Engineer: A binder for this site on the acyl-CoA thioester hydrolase YciA faces greasy side chains, charged groups and exposed backbone side by side. How does it cover such a surface while compensating polar groups for the water they lose?

The target is: MTTNNAPQGELVLRTLAMPADTNANGDIFGGWLMSQMDMGGAILAKEIAHGRVVTVRVDGMTFLRPVAVGDVVCCYARCVKRGNTSISINIEVWVKKVSSEPIGQRYKATEALFIYVAVDNEGKPRPLPQA

The starting 75-residue minibinder is: MELVLYKDPSGYYNLKVSMGPFEFDDDDEPYYVGKAYISYNPKTDEFRVFLRNETLTDEEIEEILEKFRELIKKQ

Co-folded model of the target and the binder:
Amino acid sequence: MTTNNAPQGELVLRTLAMPADTNANGDIFGGWLMSQMDMGGAILAKEIAHGRVVTVRVDGMTFLRPVAVGDVVCCYARCVKRGNTSISINIEVWVKKVSSEPIGQRYKATEALFIYVAVDNEGKPRPLPQA
Amino acid sequence: MELVLYKDPSGYYNLKVSMGPFEFDDDDEPYYVGKAYISYNPKTDEFRVFLRNETLTDEEIEEILEKFRELIKKQ
Repeated sequence: MTTNNAPQGELVLRTLAMPADTNANGDIFGGWLMSQMDMGGAILAKEIAHGRVVTVRVDGMTFLRPVAVGDVVCCYARCVKRGNTSISINIEVWVKKVSSEPIGQRYKATEALFIYVAVDNEGKPRPLPQA
Repeated sequence: MELVLYKDPSGYYNLKVSMGPFEFDDDDEPYYVGKAYISYNPKTDEFRVFLRNETLTDEEIEEILEKFRELIKKQ
């Protein structure tokens, strides 16, 4: 069986984990990670929609490993489904350890499916553009 | 308003706050628009809100707190 040690998708967001975003244990808040994943997925979703999107659902959220302050958080986005107005983006969060041991290690910390809907200027769902 | 809990082995509750429902075009399935993510530790009362380019009104905050208290009591 082959172990997959590589992120899947486009790198859409790369952020240094800061002390302001850590809990009392020194780990990054799960809510912060979710917000980063949402923003990163929206970058790809906006490219597909050629405009505004809204996040409508998060499925299969898995918190695999904690993220420590000072490490680099990388969001990888991959479009897995297009509906008439909806865009399903799989987001993998990978961490590169640069401030905590073992330095240089990469690991997958979190993964989820984010579903976006293309909207018009009034916030109403609109069809995706044709490819 | 909808609160969805995402389990985390760290002992924190992680929540997505959404407004809705709205209709999907494809399936007429209702959906909710995300407004914020929250992390909470009931043992320490540590509470953090991560907004998605919007502010929450005082009324929305009160509704979130009410629904959240019910969620953690029901388990």

Analyst: Every structure and effect here comes from a computational model's assessment of the interface, with nothing measured in a lab. Each mutant is compared with the parent sequence, meaning the best design up to that point.

Engineer: What does G34A do, in the binder's third strand?

Analyst: It is predicted to be beneficial and is kept. Glycine already forms a backbone-to-backbone hydrogen bond with target T55. Alanine preserves that bond and also rests against the threonine. Its methyl group may fill a small gap while making the strand less flexible.

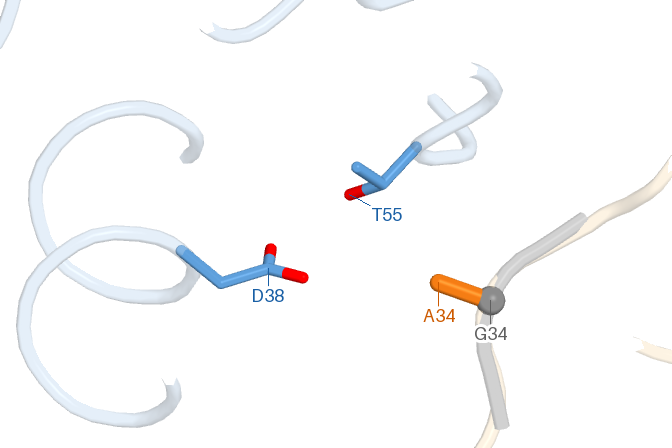
G34A beside target D38 and T55, with the old residue gray, the new one orange and target residues blue. The close-ups each come from a single predicted structure, whose polar contacts are dashed; the text goes by what most predictions agree on, which may be fewer bonds.

Engineer: And V4Q, in the first strand?

Analyst: That is expected to hurt, so valine stays. Valine has no stable target contact, and glutamine only grazes target V58. The contacts explain little, though valine's preference for strands may matter to the fold.

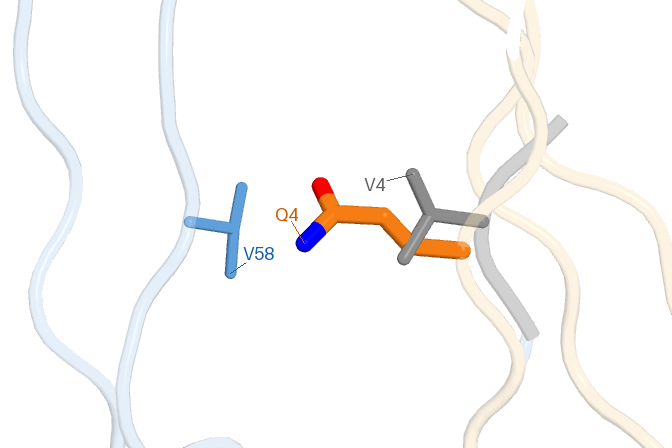
V4Q beside target V58.

Engineer: What about R48G, in the fourth strand?

Analyst: It is a predicted loss and is dropped. Arginine hydrogen-bonds to the backbone of target A20 and lies against target F29. Glycine loses the bond and hardly reaches the ring, suggesting that a long side chain is useful here.

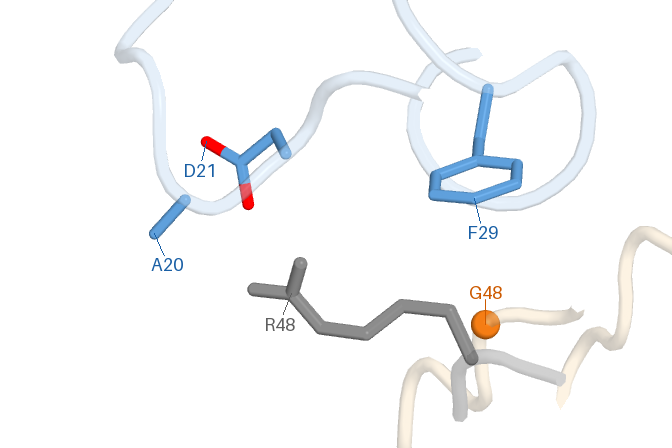
R48G with target A20, D21 and F29.

Engineer: How does Y12N fare, in the second strand?

Analyst: It is predicted to be neutral, and tyrosine stays. Tyrosine hydrogen-bonds to target N23 and leans on target F29, whereas asparagine makes no lasting contact. Binder E46 also loses contacts, so this patch seems to tolerate some uncovering.

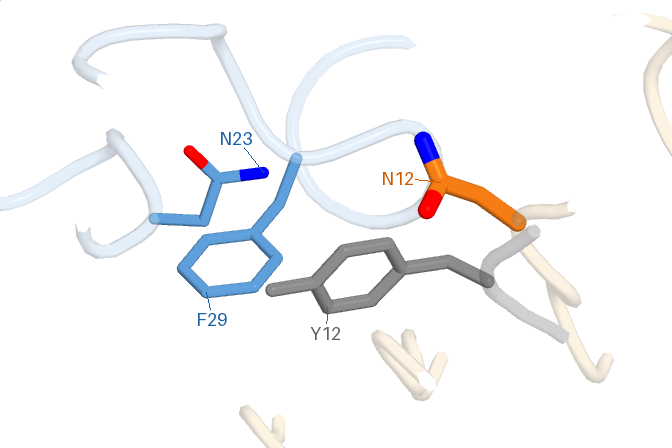
Y12N with target N23 and F29.

Engineer: What happens with K16F+F22I+R48K?

Analyst: This mutant outperforms the parent sequence in silico and replaces it. In the second strand, F16 keeps lysine's contact with target V58 and adds target R57. An aromatic ring can lie against arginine without the repulsion a lysine might meet. Loop position 22 has no stable contact before or after, while K48 retains target F29 but loses the bond to target A20. F16 is a plausible contributor, but no swap is isolated.

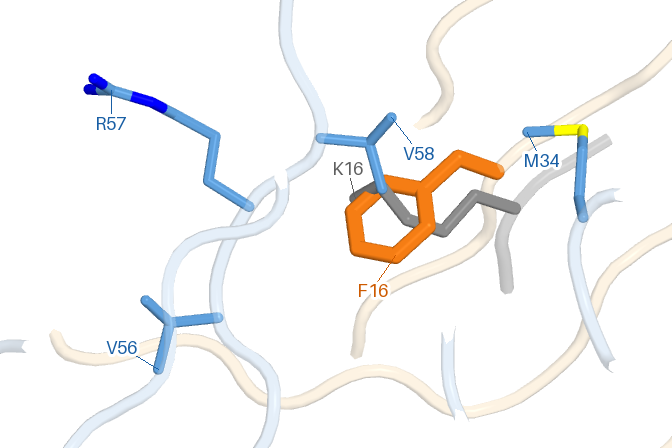
K16F with target M34, V56, R57 and V58.

Engineer: And N41D, in the third strand?

Analyst: It is expected to help and is carried forward. Asparagine has no steady partner, but aspartate meets target N23 and hydrogen-bonds to it, probably because a carboxylate is a strong acceptor for that amide. Elsewhere, binder D8 gains a bond to the backbone of target G30, and binder Y6 loses one to target V58, so the effect may extend beyond this spot.

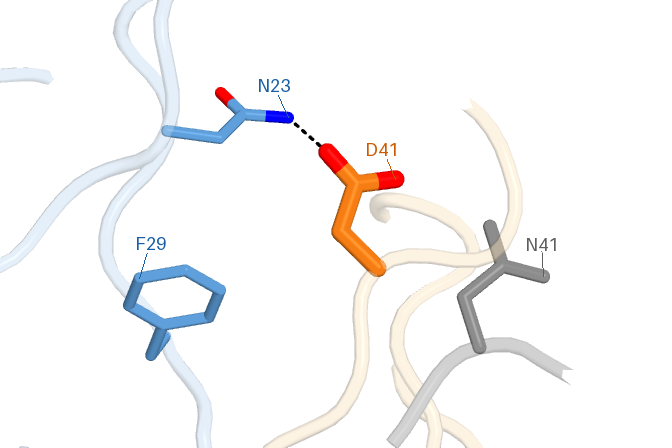
N41D with target N23 and F29.

Engineer: What about the loop swaps P9Y+S10H+L51W?

Analyst: They give a large predicted loss and are discarded. Y9 trades target F63 for L64, and H10 loses serine's hydrogen bond to target D27. Leucine at 51 sits against the target helix at S35, D38 and M39, all of which tryptophan gives up. The bulkier residues may fit poorly, but the blame cannot be divided.

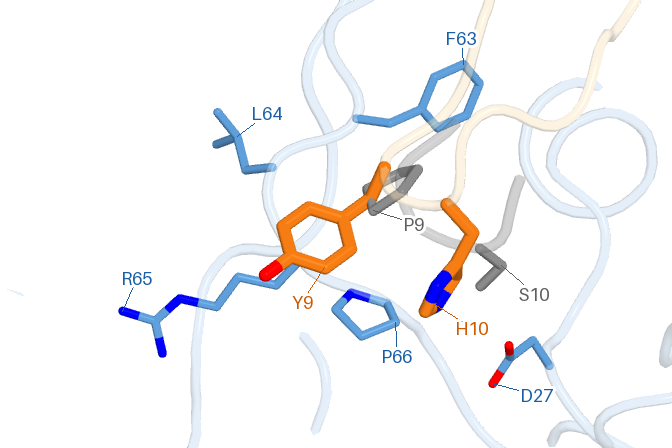
P9Y and S10H with target D27, F63, L64, R65 and P66.

Engineer: How does N14F+F24Q+D27V compare?

Analyst: It is far less likely to bind, by the model, so the parent sequence stands. In the second strand, N14 hydrogen-bonds to the backbone of target G30 and G31. Phenylalanine touches more of the target, including M34 and F63, but cannot make those bonds. In the binder's loop, Q24 loses target K124, and V27 loses a faint touch on target P125. Covering backbone without satisfying it could be costly, though N14F is not tested alone.

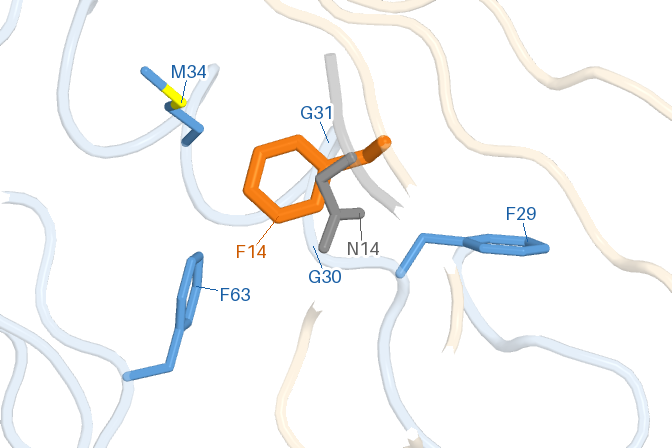
N14F with target F29, G30, G31, M34 and F63.

Engineer: What does Y6F do, in the first strand?

Analyst: The prediction is neutral, and Y6 remains. Either ring nestles against target M34, M61 and F63. This greasy patch appears to need little from the hydroxyl.

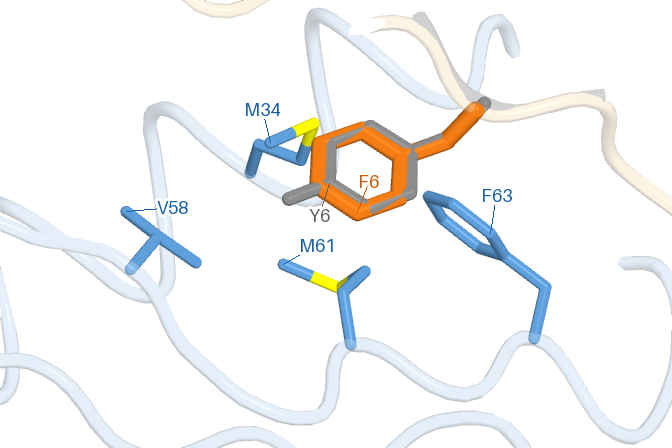
Y6F with target M34, V58, M61 and F63.

Engineer: And Y12D+Y31H+K48R?

Analyst: It performs about the same in silico and is not adopted. D12 keeps the bond to target N23 but gives up target D27, I28 and F29. Loop residue H31 holds target V56 and loses P125. At 48, both lysine and arginine now reach the backbone of target A20 and the ring of F29, suggesting that either serves, although opposing effects could cancel.

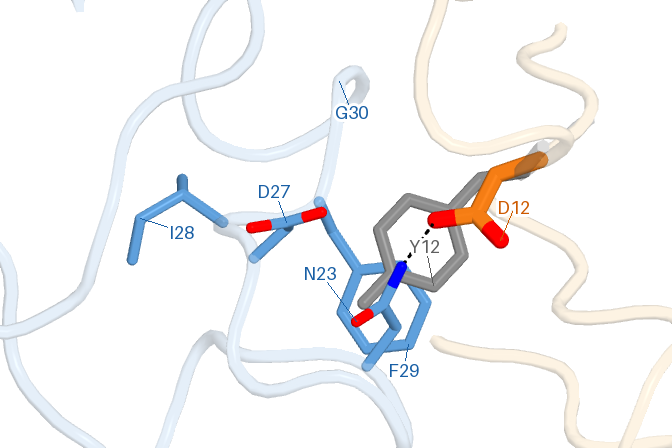
Y12D with target N23, D27, I28, F29 and G30.

Engineer: What about Y31V on its own?

Analyst: No real change is expected, so tyrosine stays. Valine keeps the contact with target V56 and loses target P125, which binder E23 now meets. A large ring seems optional at this loop position.

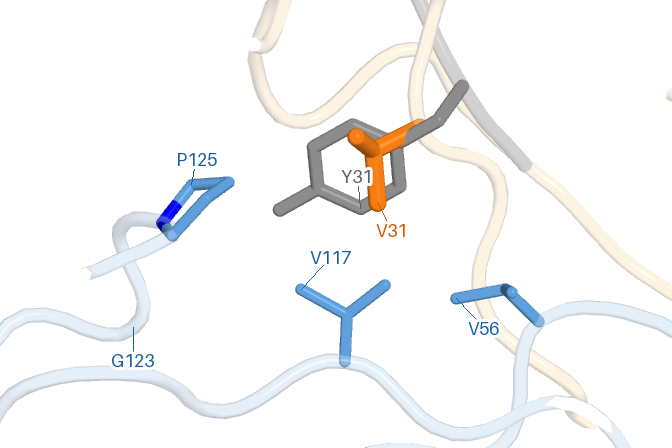
Y31V with target V56, V117, G123 and P125.

Engineer: How does A34Y fare, in the third strand?

Analyst: It is predicted to be strongly deleterious, and alanine is retained. Tyrosine keeps the backbone bond and contact with target T55, but the binder shifts, pulling its residues 8 to 10 off target G30, P66 and D27. There seems to be room for a methyl here, while a ring forces a different placement.

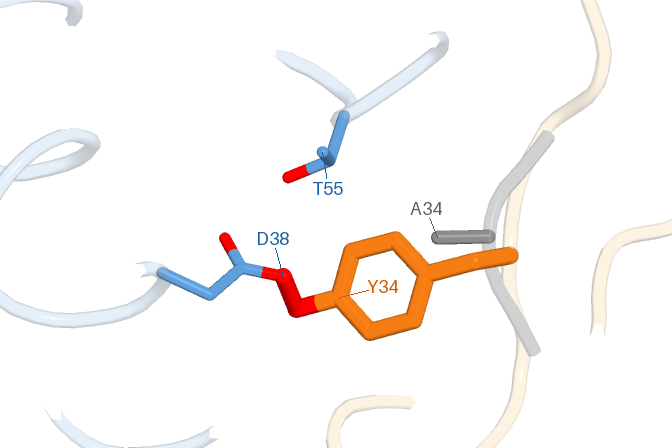
A34Y with target D38 and T55.

Engineer: And K7L, in the first strand?

Analyst: That is expected to hurt badly and is rejected. Lysine only brushes target F63, and leucine has no stable contact. The binder repositions, with its Y6 leaving target F63 and its R52 gaining a salt bridge to target D38. The contacts at position 7 do not explain so large an effect.

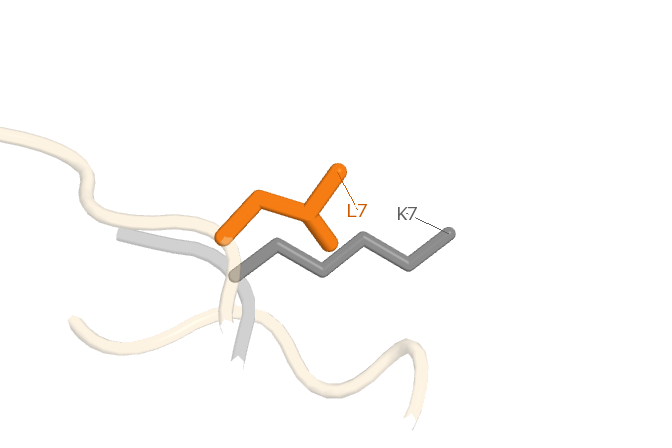
K7L, with no target residue close enough to be drawn.

Engineer: What does P9V do, in the loop after that strand?

Analyst: It is a predicted gain and enters the parent sequence. Valine keeps proline's contacts with target F63, R65 and P66 and adds L64. A compact, branched hydrophobe may follow this target loop better, or removing proline may relax the backbone. Tyrosine also reaches L64 in the earlier combined mutant, but lets go of F63.

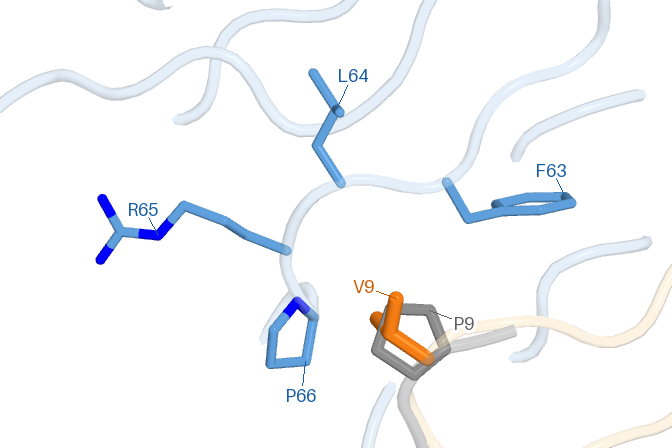
P9V with target F63, L64, R65 and P66.

Engineer: What about Y37N, in the third strand?

Analyst: It underperforms by a wide margin in silico, so tyrosine stays. The ring lies along the target helix at G31, M34, S35 and D38, and tyrosine hydrogen-bonds to D38. Asparagine still touches G31 and M34 and bonds to S35, but falls short of D38. That new bond apparently cannot replace tyrosine's surface and reach.

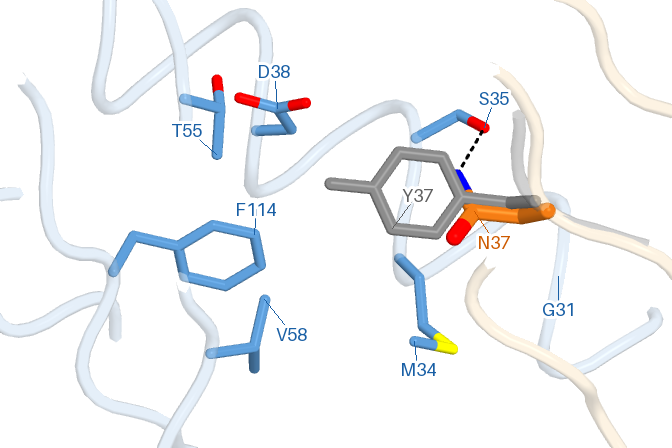
Y37N with target G31, M34, S35, D38, T55, V58 and F114.

Engineer: How does Y12N behave in the present parent sequence?

Analyst: It is again predicted to be neutral and is left out. Asparagine touches target N23 and F29 but lacks tyrosine's hydrogen bonds to target N23 and the D27 backbone. Binder D41 picks up target A24 and F29, so a neighbor may compensate.

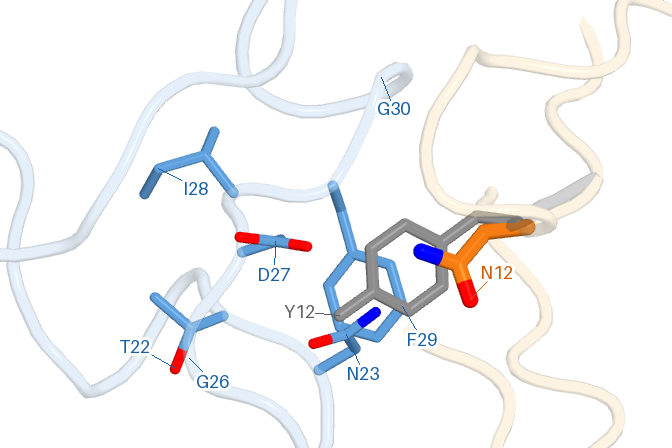
Y12N with target T22, N23, G26, D27, I28, F29 and G30.

Engineer: And the loop swap F24V?

Analyst: The mutant is about as likely to bind, by the model, and F24 remains. Phenylalanine has no lasting contact in this parent sequence, and valine merely skims target P125, so little changes at the interface.

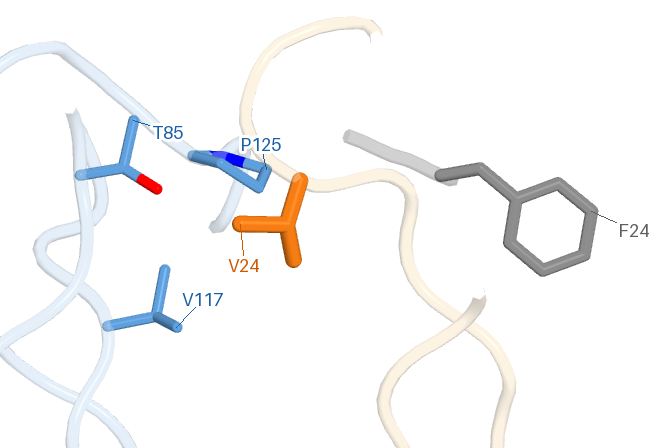
F24V with target T85, V117 and P125, the old binder laid onto the new pose.

Engineer: What happens with K7Q, in the first strand?

Analyst: It is a large predicted loss, and lysine is kept. Both residues only graze target F63. Binder D8 loses its bond to target G30, as with K7L, but that also happens in a neutral mutant, so the contacts leave this unexplained. Since greasy and polar replacements both fare poorly, lysine's charge may support the binder's own structure.

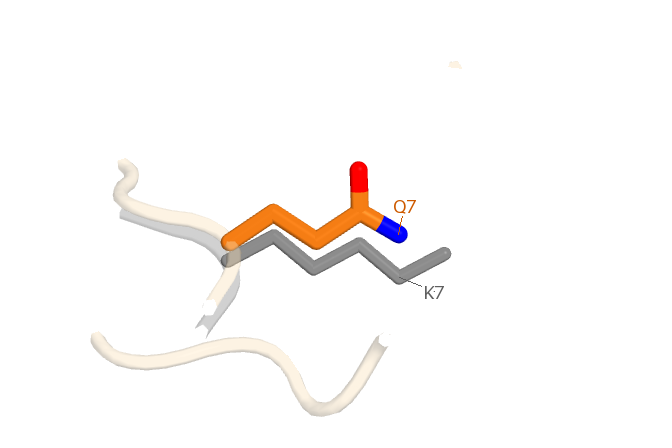
K7Q, with no target residue near enough to show.

Engineer: Which design comes out best overall?

Analyst: The one carrying P9V+K16F+F22I+G34A+N41D+R48K. By the model it is far more likely to bind than the starting design, and its interface is confidently predicted.

Its sequence is: MELVLYKDVSGYYNLFVSMGPIEFDDDDEPYYVAKAYISYDPKTDEFKVFLRNETLTDEEIEEILEKFRELIKKQ

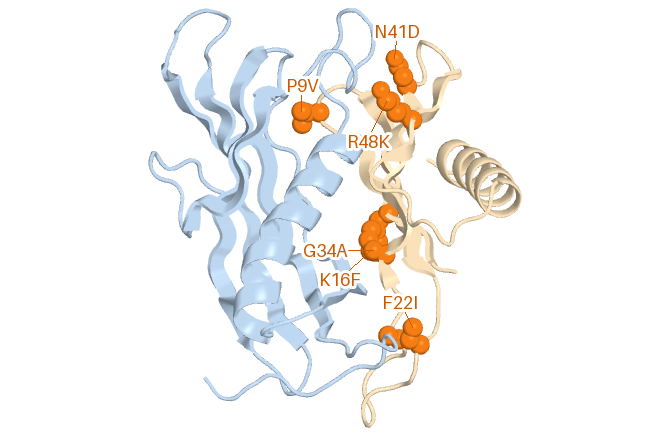
The whole final complex, with the target pale blue, the binder pale orange and side chains that differ from the start as orange spheres.

Engineer: So what does this target want from a binder?

Analyst: The predictions favor a sheet laid across the target's helix and neighboring strands. Binder Y37 supplies a ring with a hydroxyl that reaches target D38, and a small alanine at 34 pairs with target T55. A compact hydrophobe at 9 suits the target loop from F63 to P66, aspartate at 41 suits target N23, and a long, basic residue at 48 spans target F29 and the A20 backbone.

Either tyrosine or phenylalanine serves at binder position 6. Binder F16, N14, S10 and L51 look useful, but that evidence comes from combined swaps, and binder F50 covers target F29 and W32 without being tested. Binder positions 12, 24 and 31 tolerate change.

The predictions argue against bulk at 34, shortening 37 to asparagine or 48 to glycine, and glutamine at 4. They also favor keeping binder K7, even though it hardly meets the target.